The target is a DUF4123 domain-containing protein from Rahnella.

Target sequence: MMNQLISHPECGGFALVDGLQYERHFGEEIKTEKGIVAPLFDSGPDSRIQFAGPWLFSLNTTIEYREKLQQLECIYPSVSWFLSCWTMENVVNHFKPFLNLQLPDGRGALFRFYDPRILKDIELLLAEKDYEELIAGIECWFLTLNGETYDIKSKGKYFWD

Starting binder: MSEEDREFYEYFRRFSEGDEPGAPSVPEYTTSERIRLALFPYEELADLSELLEALRSLRRRRR

Structure prediction before any mutation:
Amino acid sequence: MMNQLISHPECGGFALVDGLQYERHFGEEIKTEKGIVAPLFDSGPDSRIQFAGPWLFSLNTTIEYREKLQQLECIYPSVSWFLSCWTMENVVNHFKPFLNLQLPDGRGALFRFYDPRILKDIELLLAEKDYEELIAGIECWFLTLNGETYDIKSKGKYFWD
Amino acid sequence: MSEEDREFYEYFRRFSEGDEPGAPSVPEYTTSERIRLALFPYEELADLSELLEALRSLRRRRR
């Protein structure tokens, strides 16, 4: 699955990773690498826990991360994989607006869409237009839980079908 | 890390980890459990109805 995502000729491969689960498993925090690894928690109240939030990995040039993240995915609900023809910066800017939601009384909350336990059935949680906005620009979005792989975007159909 | 930051991190960690180390597979969540897992309130716990309204409206705090 992941190798097929990486080899798509028109788009780049990315992983969205839960930094808390990464640190739990490896005993080390994810580190920013310009153009390759970036946090989505870069300011505001989330910055206190930046290491433990969502991180975006570009997989086009970094085979070592692919293998580490495959290992992590088998241990904790922590990783999803997708293709996008956008730049890494555009992907980050696409996801960031979804992270901070307003409760009815004006308080803030973190929308944990990046958590595979939530992402698996994200279509059922969101109004159709918001779901369509979330997945816009994202191709072939996959995750694995309990040994089963889920296709978030095509309702159980693979892109090449 | 300050004591305040450590308390916030511990709150977030307990919320996010789910099962304990060595626990079996990811459990089957009810809809209510899924909603509560999906939204982490920064300050105080929120009612299920408030969380559901937030998900259905998807009002983002910042542009």
């Amino acid at each position: 699955m992941m190798n097929q995502l990486i080899s798509h000729p028109e788009c780049g491969g990315f992983a969205l990773v839960d930094g808390l689960q990464y640190e739990r498993h490896f005993g080390e925090e994810i580190k920013t690498e310009k153009g390759i690894v970036a946090p989505l928690f870069d300011s505001g109240p989330d910055s206190r826990i930046q290491f433990a939030g969502p991180w975006l990995f570009s997989l086009n040039t970094t085979i070592e991360y692919r293998e580490k993240l495959q290992q992590l995915e088998c241990i904790y609900p922590s990783v999803s994989w997708f293709l996008s023809c956008w730049t890494m910066e555009n992907v980050v800017n696409h996801f960031k607006p979804f992270l901070n939601l307003q409760l009815p009384d004006g308080r803030g909350a973190l929308f944990r869409f990046y958590d595979p336990r939530i992402l698996k059935d994200i279509e059922l949680l969101l109004a159709e237009k918001d779901y369509e906005e979330l997945i816009a620009g994202i191709e072939c979005w996959f995750l694995t839980l309990n040994g089963e792989t889920y296709d978030i975007k095509s309702k159980g159909k693979y892109f090449w079908d | 890390m300050s004591e305040e930051d450590r308390e916030f991190y511990e709150y977030f960690r307990r919320f996010s980890e789910g099962d304990e180390p060595g626990a079996p597979s990811v459990p089957e969540y009810t809809t209510s459990e899924r909603i509560r897992l999906a939204l982490f309130p920064y300050e105080e716990l929120a009612d299920l109805s408030e969380l559901l309204e937030a998900l259905r409206s998807l009002r983002r705090r910042r542009r």

All structures and binding effects described here are inferred by computation, not observed in experiments.

The first variant mutates the binder from R to Y at position 13 and L to M at position 55, which is expected to weaken the complex greatly. In the starting design, R13 in the first helix lies against target L20, and L55 in the third helix against target F111. The variant cannot be placed reliably, so neither mutation can be singled out.

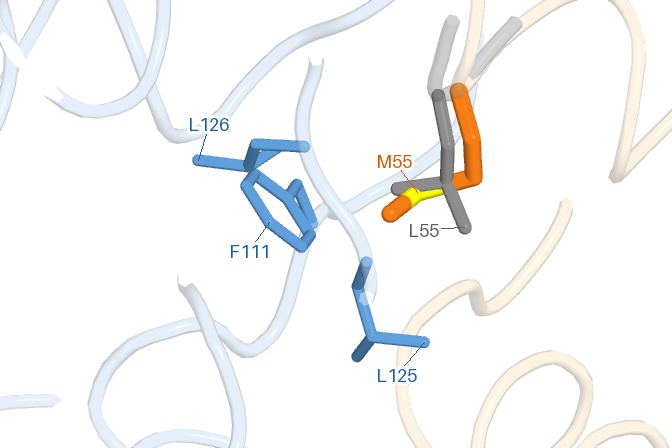
L to M at position 55 near target F111, L125 and L126, with the old side chain gray, the new one orange and target residues blue. Throughout, dashed lines are the polar contacts of just the one model drawn; a bond that most other predictions lack is treated as absent in the text.

Following E to G at position 4, L to R at 58 and R to Q at 61, the binder is predicted to bind far more weakly. Position 4 has no lasting contact either way. R58 makes salt bridges to target D130 and E133 but abandons the leucine's hydrophobic contacts with F98, L101 and F111, probably a poor trade. Q61 keeps the backbone hydrogen bond to target N100 while losing L101, Q102, G106 and G108.

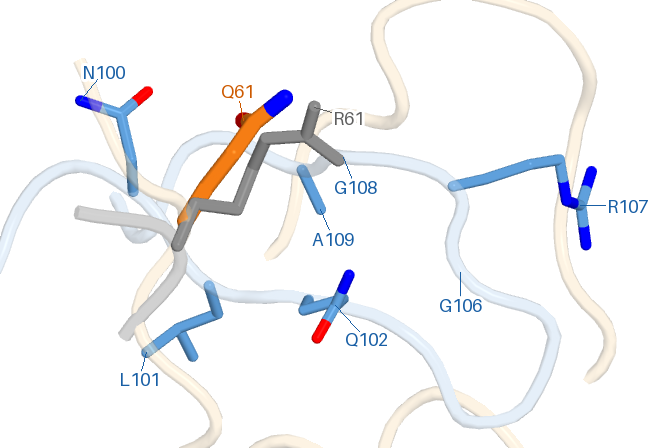
R to Q at position 61, beside target N100, L101, Q102 and G108.

For Y to L at position 42 with A to L at 54, the takeaway is that predicted binding deteriorates. Binder Y42, in the loop after the strand, hydrogen-bonds to target D46 and N100. Leucine keeps the backbone pairing with target G108 but has no hydroxyl for those bonds. L54 extends its contacts from target L103 to L101 and Q102, apparently without making up the difference.

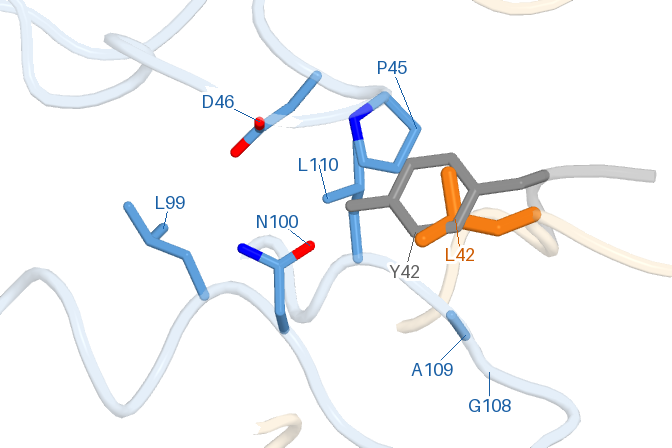
Y to L at position 42, among target P45, D46, N100 and L110.

After F to Y at position 12 and R to E at 61, computed affinity is essentially unchanged, and the incumbent stays. Y12, in the first helix, preserves the ring's contacts with target I49, A52 and L110 and adds a hydrogen bond to Y114. E61 sheds target L101, G106 and G108. Unless these effects cancel, position 61 is tolerant, which makes L58 the likelier loss in the second variant.

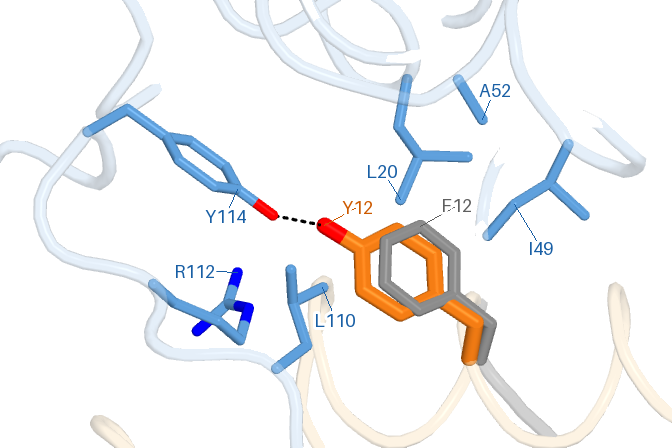
F to Y at position 12, with target I49, A52, L110 and Y114.

With E to D at position 17, Y to F at 42 and L to I at 45, the binder is predicted to underperform the incumbent. D17 keeps the salt bridge to target R24 and adds a hydrogen bond to Q21, while position 45 still only grazes R107. F42 loses the hydrogen bonds to target D46 and N100, along with contact with P45. The ring survives, so I suspect the missing hydroxyl.

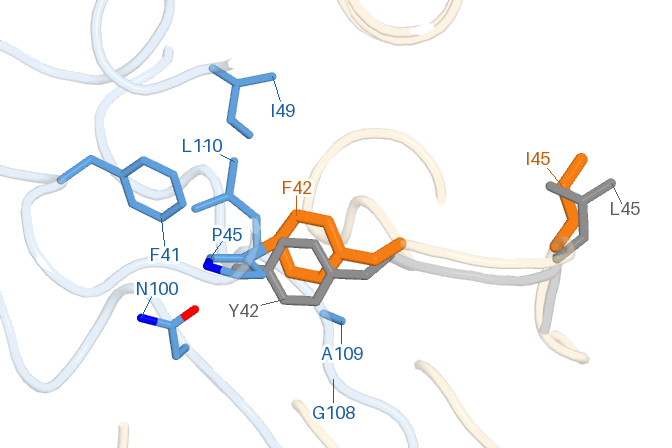
Y to F at position 42 and L to I at 45, with target P45, N100, G108 and L110.

The variant carrying L to M at position 39, A to E at 46 and L to F at 55 is modelled as a weaker binder. M39, on the strand, holds target F111 and adds L101, while E46 gives up the alanine's marginal contacts. F55 leaves target F111 for L125, so the larger ring may not fit where leucine does. Binder S16 also loses its hydrogen bond to target R112.

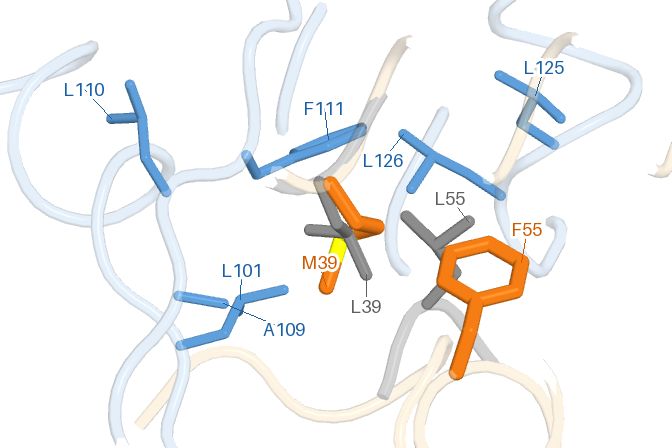
L to M at position 39 and L to F at 55, around target L101, F111 and L125.

Combining S to Q at position 16, S to P at 25 and F to M at 40 is expected to weaken the complex severely. In the incumbent, S16 hydrogen-bonds to target R112 and S25 just brushes N146. F40, on the strand, pairs its backbone with target L110 and rests against L110 and R112. No trustworthy pose emerges to show which change matters.

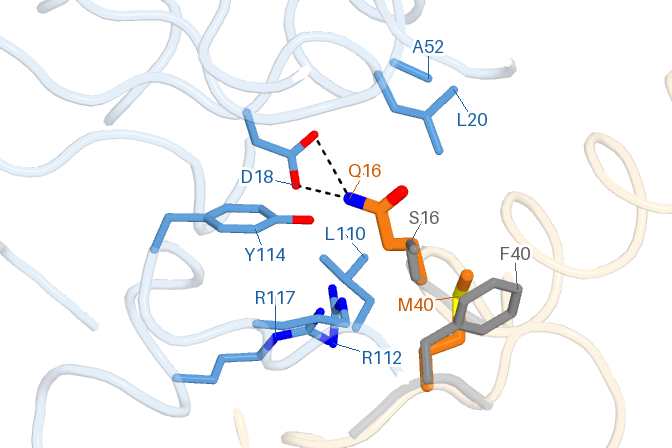
S to Q at position 16 and F to M at 40, near target D18, L110 and R112.

Following D to G at position 5, F to A at 12 and F to Y at 40, predicted binding is much weaker. The pose is again uncertain. Alanine would remove the ring lying against target I49, A52 and L110, a plausible cause, but glycine may also loosen the first helix, and Y40 adds a hydroxyl near target L110 and R112.

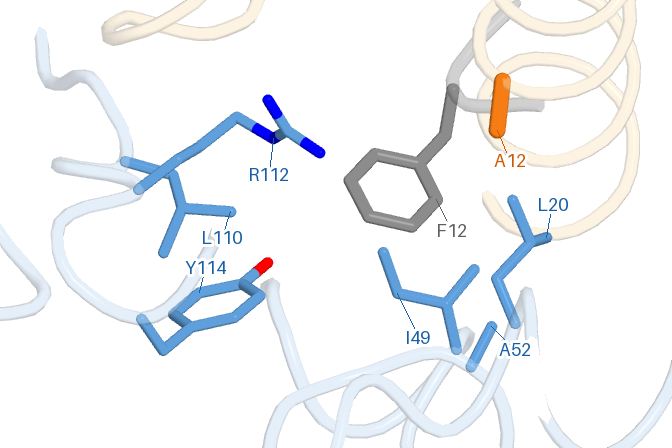
F to A at position 12, with the variant laid onto the earlier design's pose beside target I49, A52 and L110.

For S to Q at position 16 with A to M at 23, predicted binding improves, and this becomes the incumbent. The longer Q16 keeps a hydrogen bond to target R112, lies along it, and also bonds to D18. An amide can both donate and accept, which suits this acidic and basic pair. Binder E17 gains a hydrogen bond to target Q21 and a salt bridge to R117. M23 has no persistent contact, so glutamine is the likelier contributor, though it is not tested alone. The earlier failure with Q16 now points toward P25 or M40.

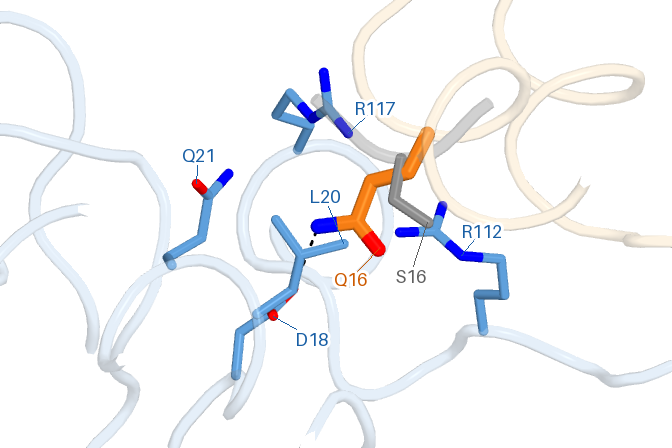
S to Q at position 16, with target D18, Q21, R112 and R117.

After D to T at position 19, F to M at 40 and L to A at 58, computed affinity is sharply reduced. Binder D19 has no stable target contact to lose. The other mutations remove the ring beside target L110 and R112 and most of the side chain against F98, L101 and F111. Either could be costly, but there is no dependable pose to consult.

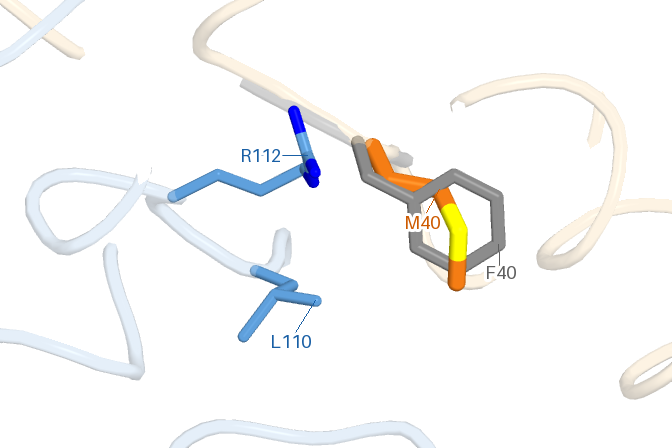
F to M at position 40, beside target L110 and R112.

With D to N at position 5, Q to N at 16 and Y to T at 42, the binder is predicted to fall far short of the incumbent. Its placement is unresolved. N5 lacks the charge for the incumbent's salt bridge to target R48, N16 may be too short to span D18 and R112, and T42 probably cannot reach D46 and N100.

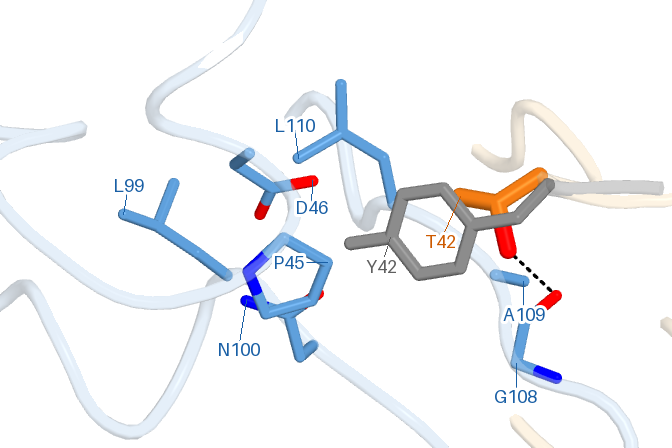
Y to T at position 42, among target P45, D46, N100 and L110.

The variant with F to K at position 8, R to E at 34 and L to M at 51 is modelled as a much weaker binder. It has no convincing pose, but the chemistry suggests explanations. Lysine puts a positive charge where binder F8 lies against target R48 and I49. In the second helix, E34 would turn a salt bridge with target D121 into repulsion. Binder L51 only skims target L103.

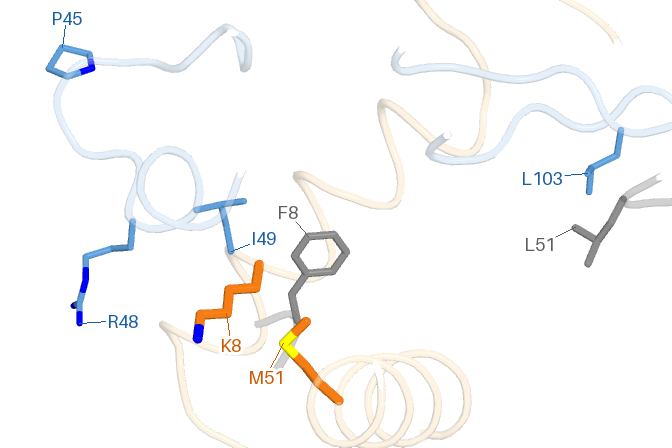
F to K at position 8 and L to M at 51, with target R48, I49 and L103.

Mutating L to H at position 37, L to E at 45 and R to H at 59 is expected to strengthen the complex, and this variant takes over as incumbent. H59, in the third helix, trades a backbone pairing with target Q102 for side-chain and backbone hydrogen bonds to D130, whose carboxylate suits a histidine donor. E45 gains a backbone hydrogen bond to target R107. H37 keeps its backbone bond to target R112 but loses the leucine's contacts with R117 and I118. Binder M23 and S25 also gain hydrogen bonds, to target R24 and Q21 respectively. The credit belongs to the set.

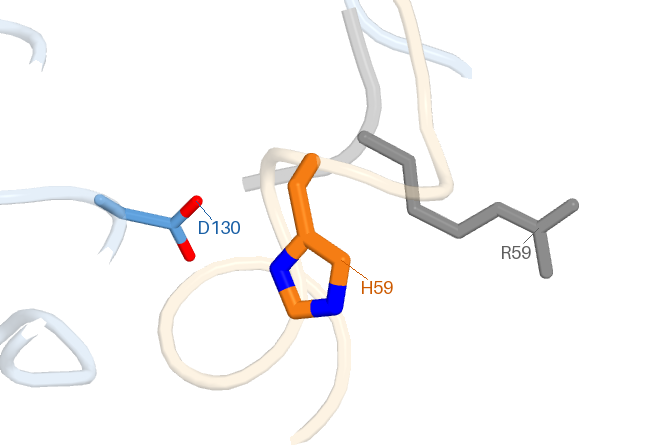
R to H at position 59 beside target D130, with the old binder laid onto the new pose.

Following Y to L at position 9 and R to L at 62, the binder is predicted to bind more weakly. Y9, in the first helix, covers target L20, I49, F51 and A52, whereas leucine reaches only I49 and F51. Near the binder's end, position 62 shifts from target L101 to P97 and F98. Binder Q16, M23 and S25 each lose hydrogen bonding too, so the smaller residue at 9 may unsettle that whole region.

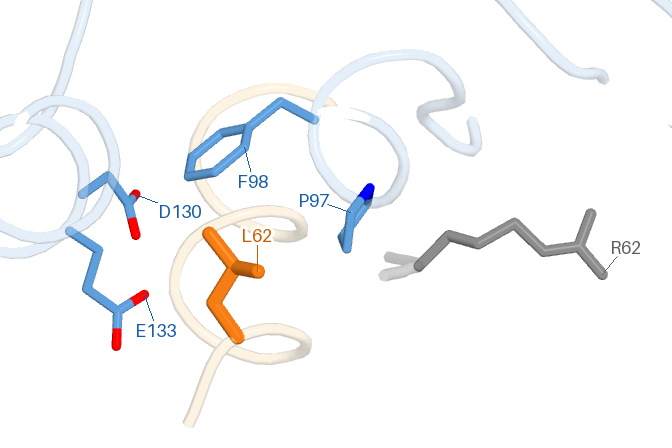
R to L at position 62 near target P97 and F98, with the old binder laid onto the new pose.

For S to P at position 25, V to G at 26 and F to M at 40, predicted binding deteriorates badly. The mutated loop residues let go of the target, losing hydrogen bonds to Q21, R24 and R117 and contact with P77. M40 keeps the strand pairing with target L110 but no longer touches R112. Every variant replacing F40 fares very poorly, although each carries other mutations.

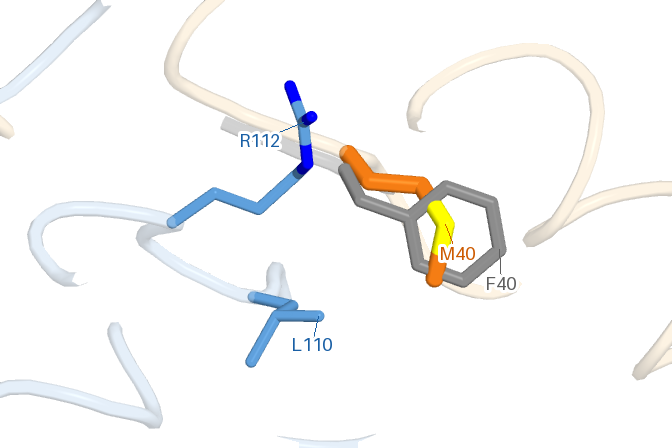
F to M at position 40, with target L110 and R112.

After F to M at position 12 and Y to L at 42, computed affinity is reduced. M12 retains target I49 and A52 but loses L20 and L110. L42 again forfeits the hydrogen bonds to target D46 and N100, and here also loses P45 and L110. Both aromatic rings seem to provide coverage that these aliphatic side chains cannot.

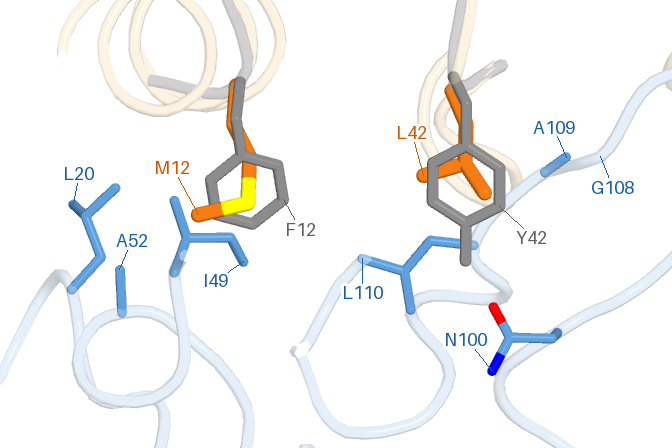
Y to L at position 42 and F to M at 12, around target L20, I49, N100 and L110.

The best design overall carries S to Q at position 16, A to M at 23, L to H at 37, L to E at 45 and R to H at 59. It is predicted to bind far better than the start, with a confidently modelled interface.

Final binder: MSEEDREFYEYFRRFQEGDEPGMPSVPEYTTSERIRHALFPYEEEADLSELLEALRSLHRRRR

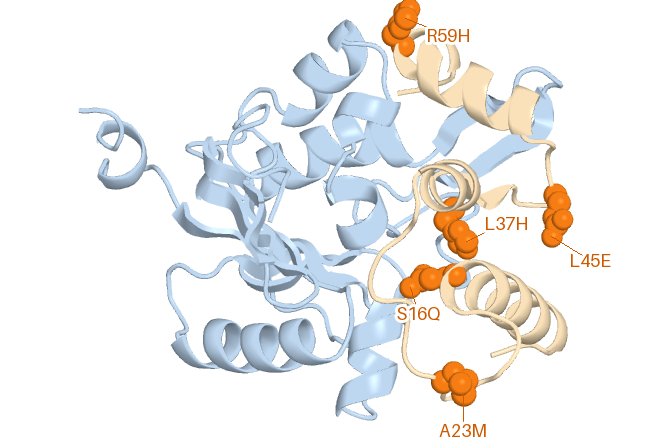
The final complex, with the target pale blue, the binder pale orange and side chains that differ from the start as orange spheres.

For this target, the predictions favor aromatic residues at binder positions 8, 9 and 12, covering the largely hydrophobic surface of target L20, I49, F51 and A52; tyrosine appears acceptable at 12. They favor backbone pairing with target G108, L110 and R112, with binder F40 against L110 and R112 and Y42 offering its hydroxyl to D46 and N100. Leucines at 55 and 58 suit the patch around target F111.

Around these anchors, the preferred polar residues are binder Q16 between target D18 and R112, an acid at 17 for R24 and R117, S25 for Q21 and R24, R34 for D121, and H59 for D130. Since mutations always come in groups, each preference is an inference. The predictions argue against shrinking the aromatic anchors, removing the hydroxyl at 42, putting charge at 8 or 58, reversing it at 34, and introducing proline and glycine at 25 and 26.